The binder covers a mixed surface on a transglycosylase SLT domain-containing protein from Actinomycetes: an aromatic patch flanked by arginines, and a partly hydrophobic helix leading into a polar loop. All structures and binding outcomes here are computed predictions, not experimental findings.

Target sequence: MTVLLGGCGGGVDIPDDMPPGPGVPLPAINIDAPGRAATQLSDWADQQSEEVGVDPVALEAYGYAAAVMARAEPECGIAWTTIAGIASVESAHGTHRGANLNSDGTVRPAIIGVPLDGTKGNAVIRDTDGGKLDNDKVFDRAVGPLQFIPETWKRWGVDANGDGNIDPQSIDDAALTAARYLCARGGNLTSPDGWQRALLAYNQSNKYMHVVRDRAAIYSIGQRV

Starting binder: VIDLTEEQMKEIKEFAKSLTPEQKEELQKIYELSKKDQEKVKDDFIKFLKKYGFGKDDPELPSFVENKYYLVLSKLIEIIGA

Predicted structure:
């Protein structure tokens, strides 16, 4: 049995690289496998979960999204640590507002944010979906563990877990949708400019971008946020 | 995540078509500063939009610009660089 005394302050400083590190590499998988293909990452996700303290179902989703994008957009280079960093900030990996991440990757109850009505520094976004995804017919609300507004979800959403639904409350669907959006907006996320551009497109706050960078960096070295 | 709507995209494209080469250079300089000081860039970009008539015939900027300024800026830069 090993007591990790070195981690009590003599340990590792958070890397300050931009972009943050990519973390432990994924094993090769068949991204076209039937059903929830992310399950192929279960051994990797279990090992990472022990190190970073993130639900292995969430880690499977983040890894799968990165693997899909490695083929779909080879120039992007998005890492699972970036997706995990965003999910940490947006929903604590699907646990904000009393939600729990289920073994099928869905969050329940549905995560639905505050109305985007201009109060408390929030943007003003009027309802675009009749309340279908966010239960609000006056103003849109960000939904799911990756916090998409319904109109953005309509444009970018994808079925990543093979269940025939395009569901913002599925960590699989949300993670791959986020990766698609980030790659489209940033181009090359292995470059400092590309990564920053992607994150600022996701949320136009430097403070947000730096928090995500720090959390992704923490995950990249096998640490808990 | 908030993205540009199709209508907002059309408005941005129309504005981009109206820019002279000198105005495009001014916009590029604002974008390069975005790498260093986003609050100053937001102010400079908002002034740029007002100065050159974004939102045509309306003295006020469309409300989405304040909430999505970086997306508008990034899209304009993409269009004028094409």
């Amino acid at each position: 049995m090993t007591v990790l005394l070195g981690g009590c302050g003599g340990g590792v400083d958070i890397p300050d690289d931009m972009p943050p590190g990519p973390g432990v590499p994924l094993p090769a998988i068949n991204i076209d496998a039937p059903g929830r293909a992310a399950t192929q990452l279960s051994d990797w996700a279990d090992q990472q979960s022990e190190e970073v303290g993130v639900d292995p179902v969430a880690l499977e989703a983040y890894g799968y999204a990165a693997a899909v994008m490695a083929r779909a957009e080879p120039e992007c280079g998005i890492a699972w640590t970036t997706i995990a960093g965003i999910a940490s900030v947006e929903s604590a990996h699907g646990t904000h507002r009393g939600a729990n991440l289920n073994s099928d990757g869905t969050v329940r109850p549905a995560i639905i944010g505050v109305p985007l009505d201009g109060t408390k520094g929030n943007a003003v976004i009027r309802d675009t979906d009749g309340g279908k995804l966010d239960n609000d017919k006056v103003f849109d609300r960000a939904v799911g563990p990756l916090q998409f507004i319904p109109e953005t979800w309509k444009r970018w959403g994808v079925d990543a877990n093979g269940d025939g639904n395009i569901d913002p409350q599925s960590i699989d669907d949300a993670a791959l949708t986020a990766a698609r959006y980030l790659c489209a907006r940033g181009g090359n996320l292995t470059s400092p400019d590309g990564w920053q551009r992607a994150l600022l497109a996701y949320n136009q706050s430097n403070k947000y971008m730096h928090v995500v960078r720090d959390r992704a960096a923490i995950y990249s070295i096998g640490q808990r946020v | 995540v908030i993205d540009l709507t199709e209508e907002q995209m059309k408005e941005i494209k129309e504005f981009a078509k109206s820019l002279t080469p000198e105005q495009k250079e001014e916009l590029q300089k604002i974008y390069e500063l975005s790498k260093k000081d986003q609050e100053k860039v937001k102010d400079d970009f908002i002034k740029f939009l007002k100065k050159y008539g974004f939102g045509k015939d309306d003295p006020e900027l469309p409300s989405f610009v304040e909430n999505k300024y970086y997306l508008v800026l990034s899209k304009l830069i993409e269009i004028i660089g094409a």

The binder has 82 residues, so every residue numbered above 100 belongs to the target. Its N-terminus lies against the aromatic patch (F148, Y181, Y202), while its fourth helix begins beside L200, A201 and Q204.

## Step 1: L4E + N67W

The binder's L4 backbone hydrogen-bonds to R155, while N67 touches A123 and bonds to Q204 through its backbone. The pair hurts predicted binding badly. No reliable pose emerges, so neither swap can be singled out.

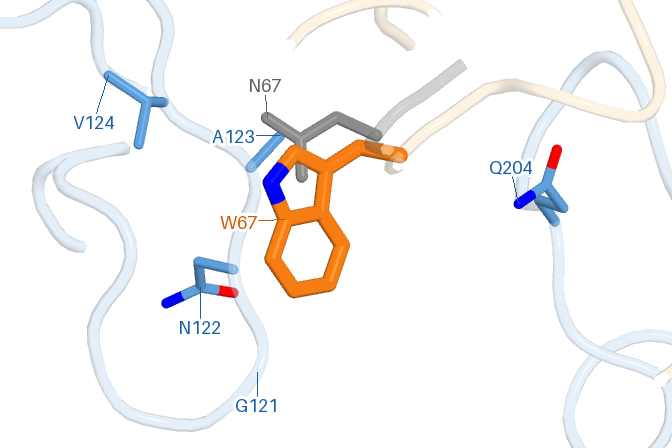
N67W near target A123 and Q204, with the old side chain gray, the new one orange and target residues blue. Here and below, any dashes link polar atoms that lie close in one sampled model; a bond that most other predictions lack is treated as absent in the text.

## Step 2: K68E + Y69S

K68 grazes target I125 and Q204, and Y69 rests on Q204, also making a backbone hydrogen bond to it. Predicted engagement fades sharply, leaving no dependable pose. Reversing a charge or removing a ring may unsettle the start of the fourth helix.

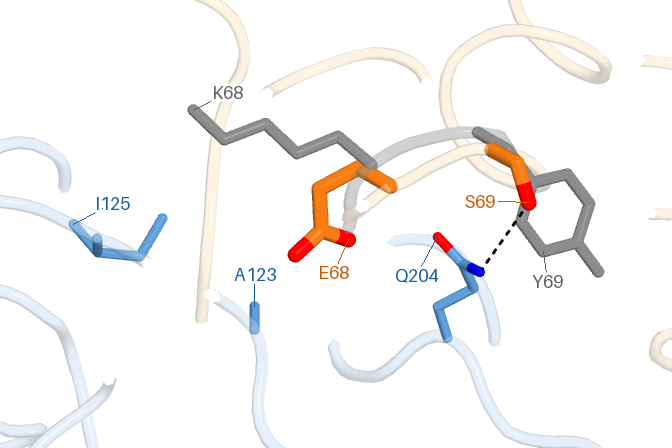
K68E + Y69S beside target A123, I125 and Q204.

## Step 3: E6N + Y69K

E6 has no stable target contact, and Y69 leans on Q204. In the model, this mutant looks like a setback. N6 only brushes R155, K69 only brushes Q204, and Y70 leaves R197. Losing the ring at position 69 is a plausible cause.

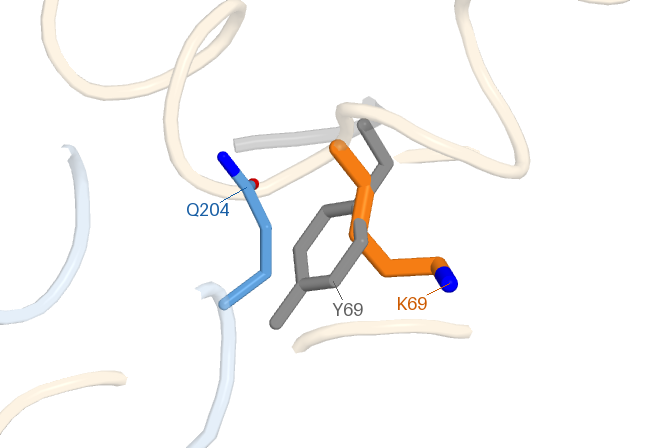
Y69K beside target Q204.

## Step 4: T5I + E66K + Y69L

T5 sits against target E151, E66 skims Q204, and Y69 lies on that same glutamine. Engineered into the running best, these swaps greatly loosen modelled binding, and the pose becomes uncertain. Every variant replacing Y69 has lost ground, though always alongside other swaps.

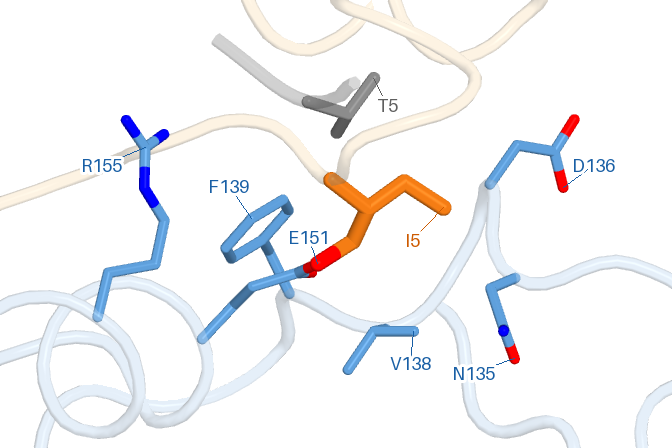
T5I near target F139, E151 and R155.

## Step 5: E6R

E6, in the first helix, has no lasting target partner. The binder bearing E6R is predicted to stick about as well as the running best, and the swap is not kept. Arginine finds no partner either, probably explaining why the charge reversal is tolerated.

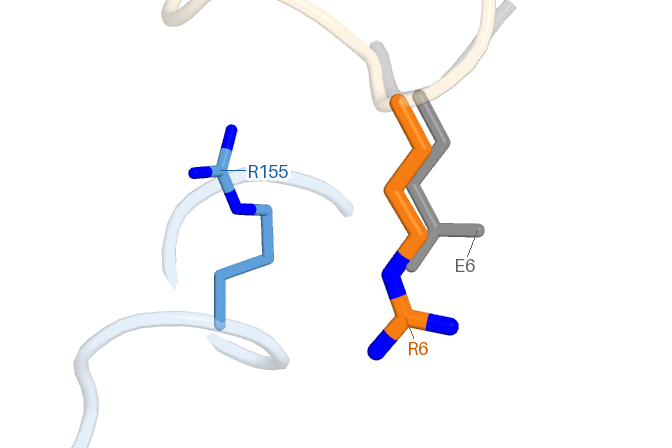
E6R near target R155.

## Step 6: V1P + G81N

V1 nestles against F148, T152, Y181 and Y202, with backbone hydrogen bonds to Q147, I149 and T152; G81 makes no steady contact. The pair helps predicted binding and becomes the running best. P1 keeps the aromatic contacts and the T152 bond but gives up the other two bonds, while N81 stays off the interface. Proline's rigid ring may suit the aromatic patch, although it is not tested alone.

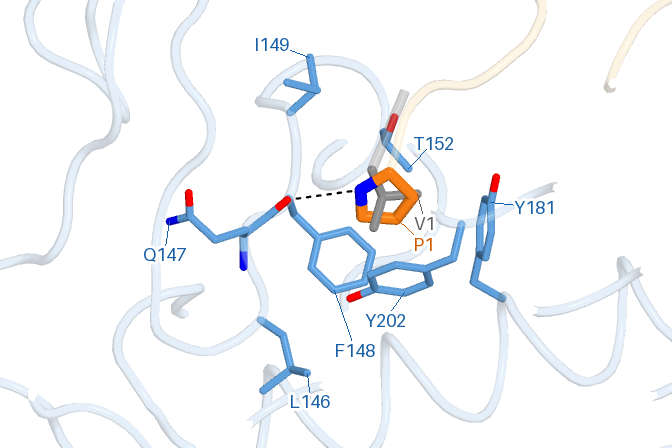
V1P among target F148, T152, Y181 and Y202.

## Step 7: D3S

D3 forms salt bridges with R155 and R185, hydrogen-bonds to W156 and touches T152. The variant's engagement is expected to fade. Serine hydrogen-bonds to T152 but loses both arginines and the tryptophan, suggesting that this basic site needs a carboxylate.

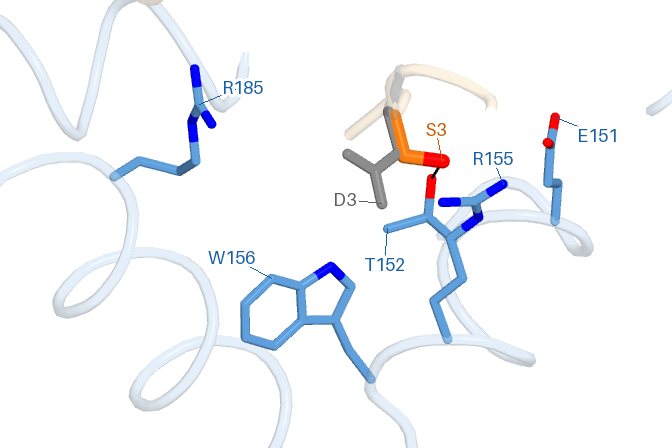
D3S near target T152, R155, W156 and R185.

## Step 8: Q38V

Q38, in the third helix, touches and hydrogen-bonds to target N206. The mutant looks like a large predicted improvement and is carried forward. Valine settles against L200 and S205, its backbone bonds to N206, and binder Y31 gains a hydrogen bond to R197. A compact nonpolar side chain probably covers L200 better than a flexible amide.

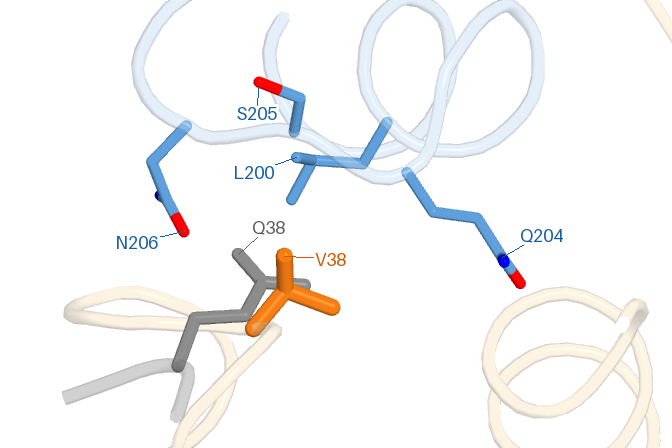
Q38V beside target L200, S205 and N206.

## Step 9: L73F + K75V

Neither of these fourth-helix residues holds a steady target contact. Built into the running best, the swaps severely loosen computed binding. The new side chains make no stable contact either, yet V38 loses its S205 contact and N206 bond. The effect may be indirect, through altered packing within the binder.

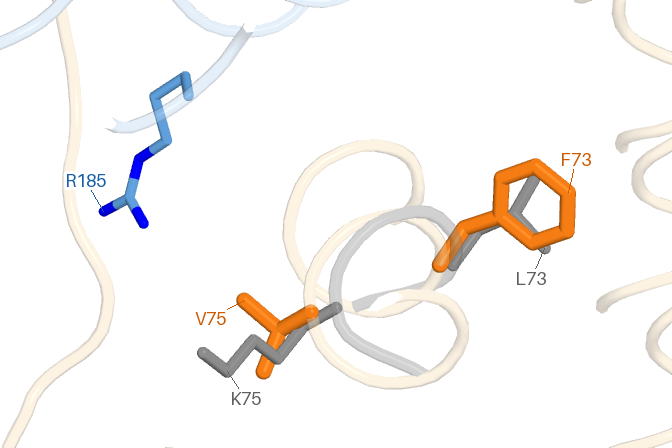
L73F + K75V with target R185.

## Step 10: M9E

M9, in the first helix, makes no consistent contact with the target. The binder bearing M9E is modelled to stick about as well as the running best, which stays unchanged. E9 gains a salt bridge to R155, whose benefit may be offset by the cost of stripping water from the charges.

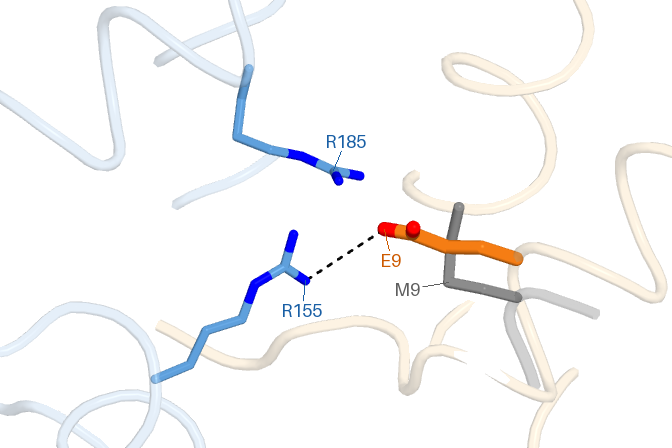
M9E near target R155 and R185.

## Step 11: M9E + I77V + E78V

None of the three original residues steadily touches the target. Together the swaps help predicted binding, and all are kept. E9 now bridges both R155 and R185, V78 meets R197, and V77 stays clear. Binder Y31 also settles onto D193 and R197, while N67 and Y69 lose their backbone bonds to Q204. Since M9E alone was neutral, the gain probably requires at least one valine.

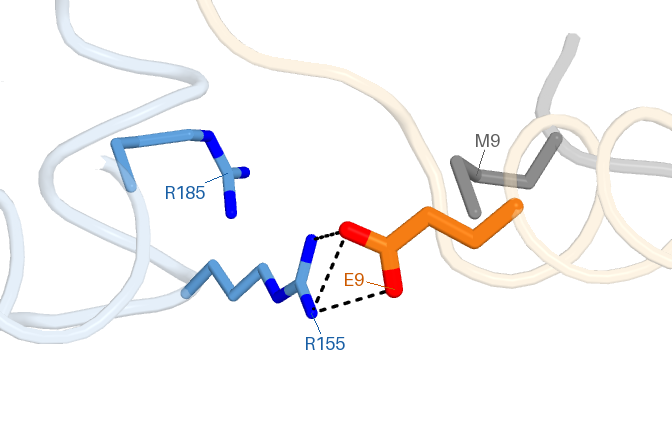
M9E, one of this step's swaps, with target R155 and R185.

## Step 12: E9I + L71H

E9 pairs with R155 and R185, and L71 rests on A201. Engagement weakens in the prediction. I9 loses both salt bridges, while H71 adds hydrogen bonds to Y181, Q204 and the A201 backbone. Those bonds apparently cannot repay the lost charge, the burial of a polar ring, or both.

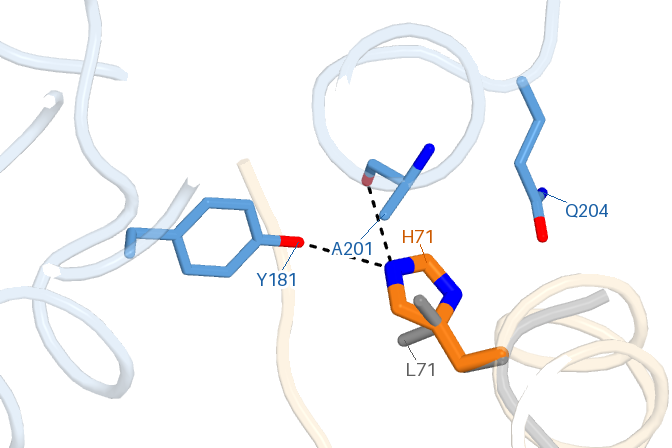
L71H among target Y181, A201 and Q204.

## Step 13: D3E + E6R + Y70N

D3 holds R155, R185 and W156, E6 grazes R155, and Y70 covers L200, A201 and Q204. As modelled, the mutant looks like a long step backward. E3 retains the salt bridges and W156 bond, and R6 has no steady partner. N70 bonds to the L200 backbone but no longer covers L200 or A201. Lost hydrophobic contact is a likely cause, though the longer acid may contribute.

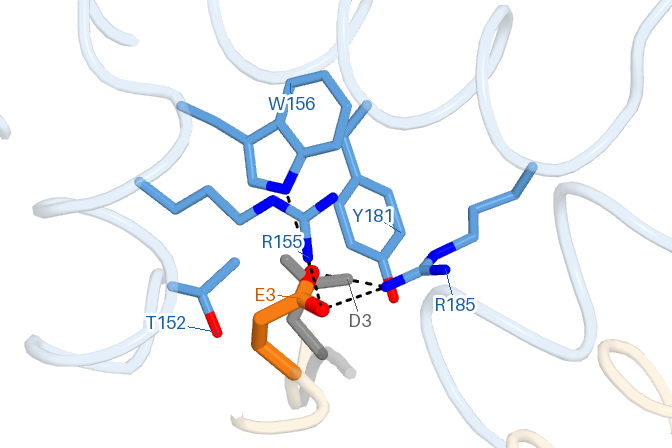
D3E near target R155, W156 and R185.

## Step 14: L4F + S74R + V78L

The L4 backbone bonds to R155, while S74 and V78 lie against R197. These swaps loosen predicted binding drastically, with no trustworthy pose to inspect. An arginine beside target R197 could be repelled, and any of the larger side chains could crowd the interface.

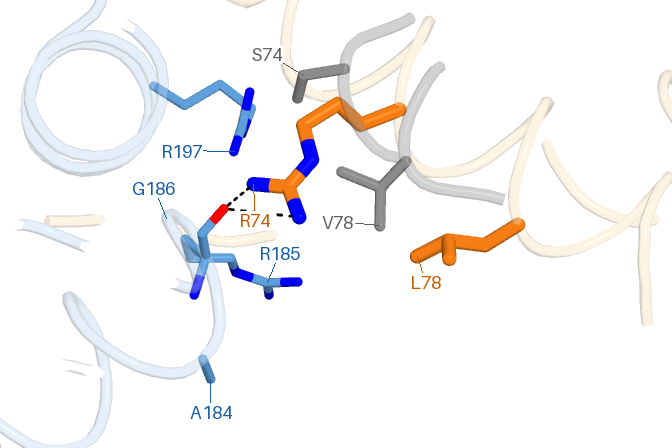
S74R + V78L near target R185 and R197.

## Step 15: P1F + V38Y

P1 occupies the aromatic patch, and V38 fits against L200, Q204, S205 and N206. The binder bearing both swaps is predicted to stick far worse than the running best. Its placement is unresolved, but one or both sites may lack room for a large ring.

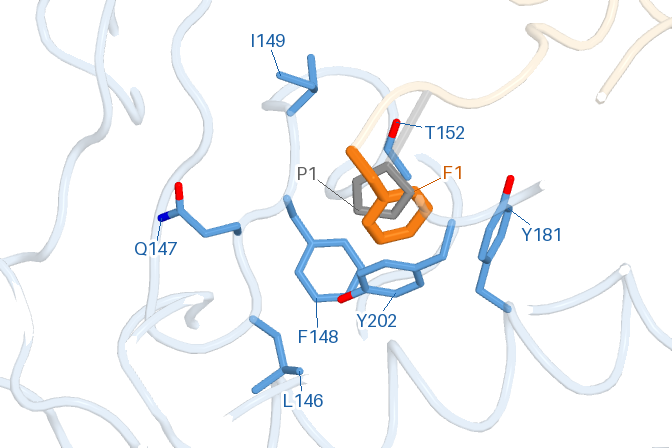
P1F among target F148, Y181 and Y202.

## Step 16: Y31E + K35L + Y70F

In the second helix, Y31 hydrogen-bonds to D193 and R197, and K35 forms a salt bridge with D193. Y70 lies across L200, A201 and Q204. The combination hurts computed binding. E31 pairs with R197 but sits near the like-charged D193, L35 trades its salt bridge for wider packing, and F70 keeps its contacts and adds R197. A poorer charge match around D193 seems the likeliest explanation.

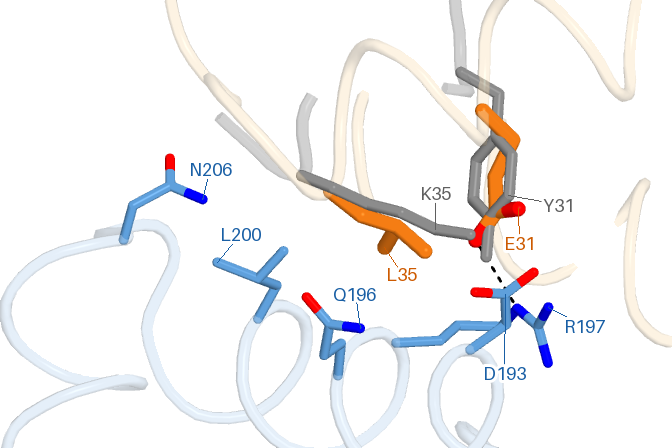
Y31E + K35L beside target D193, Q196, R197 and L200.

## Step 17: Y31F + Y70A

Y31 both touches and hydrogen-bonds to D193 and R197, while Y70 spans L200, A201 and Q204. This mutant looks like a major predicted setback. F31 keeps the packing without the hydrogen bonds, and A70 reaches only Q204. As with Y70N, uncovering L200 and A201 may be costly, but the missing hydroxyl at position 31 could matter too.

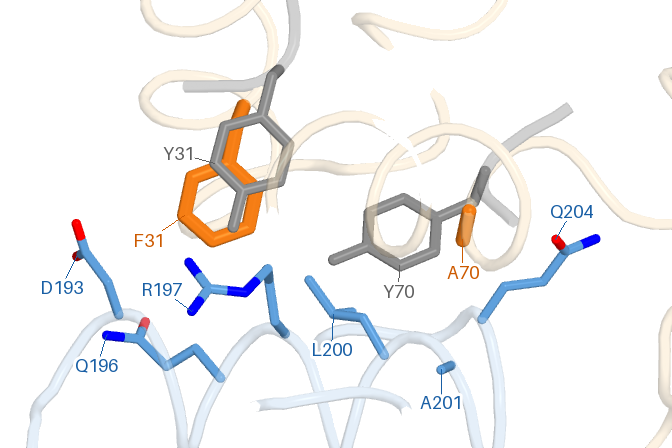
Y31F + Y70A with target D193, R197, L200 and A201.

## Step 18: L4K + E9D + D37P

The L4 backbone bonds to R155, E9 bridges R155 and R185, and D37 brushes N206. Introduced together, the swaps greatly loosen modelled binding and leave no credible pose. Lysine near arginines, a shorter acid and a proline just before V38 are all possible causes.

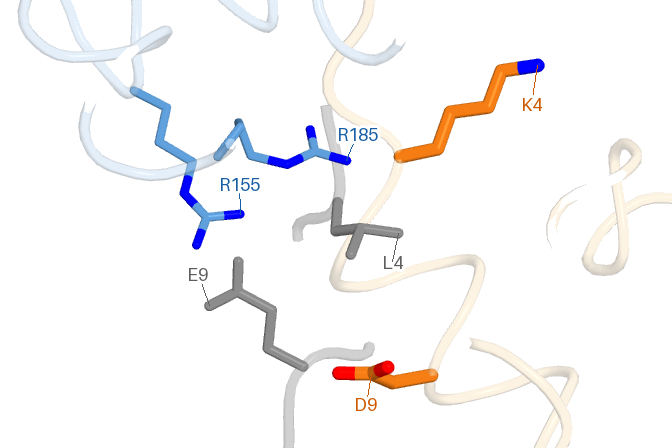
L4K + E9D near target R155 and R185.

## The best design and what the target favors

The best design comes from step 11 and carries V1P + M9E + Q38V + I77V + E78V + G81N. It is predicted to bind far better than the start, with a confidently modelled interface.

Final sequence: PIDLTEEQEKEIKEFAKSLTPEQKEELQKIYELSKKDVEKVKDDFIKFLKKYGFGKDDPELPSFVENKYYLVLSKLVVIINA

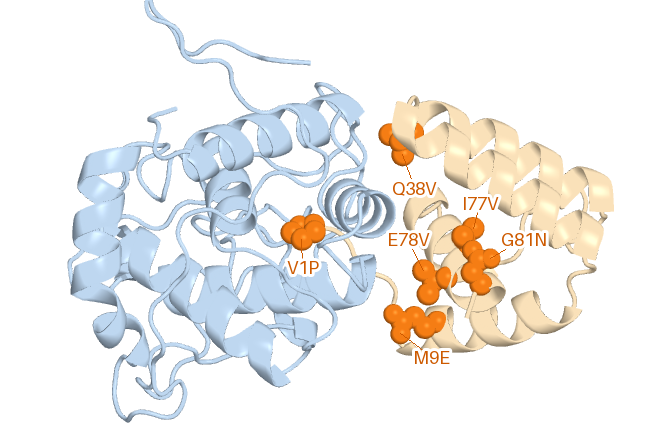
The whole final complex, with the target pale blue, the binder pale orange and side chains that differ from the start as orange spheres.

The clearest predicted preferences come from single swaps: a carboxylate at binder position 3, facing target R155, R185 and W156, and a compact hydrophobe at position 38, against L200.

Combined swaps give softer evidence. They favor proline at position 1 in the aromatic patch, tyrosine at 31 and lysine at 35 around D193, and an aromatic ring at 70 over L200 and A201. Glutamate at 9 near the arginines, leucine at 71 on A201 and valine at 78 on R197 complete the preferred arrangement.

The predictions disfavor variants that put large rings at positions 1 and 38, bring an acid near D193, or strip the rings from Y69 or Y70. They also suggest caution with L4, and with L73 and K75 even though those two make no steady target contact. An added salt bridge or hydrogen bond does not by itself ensure better predicted binding.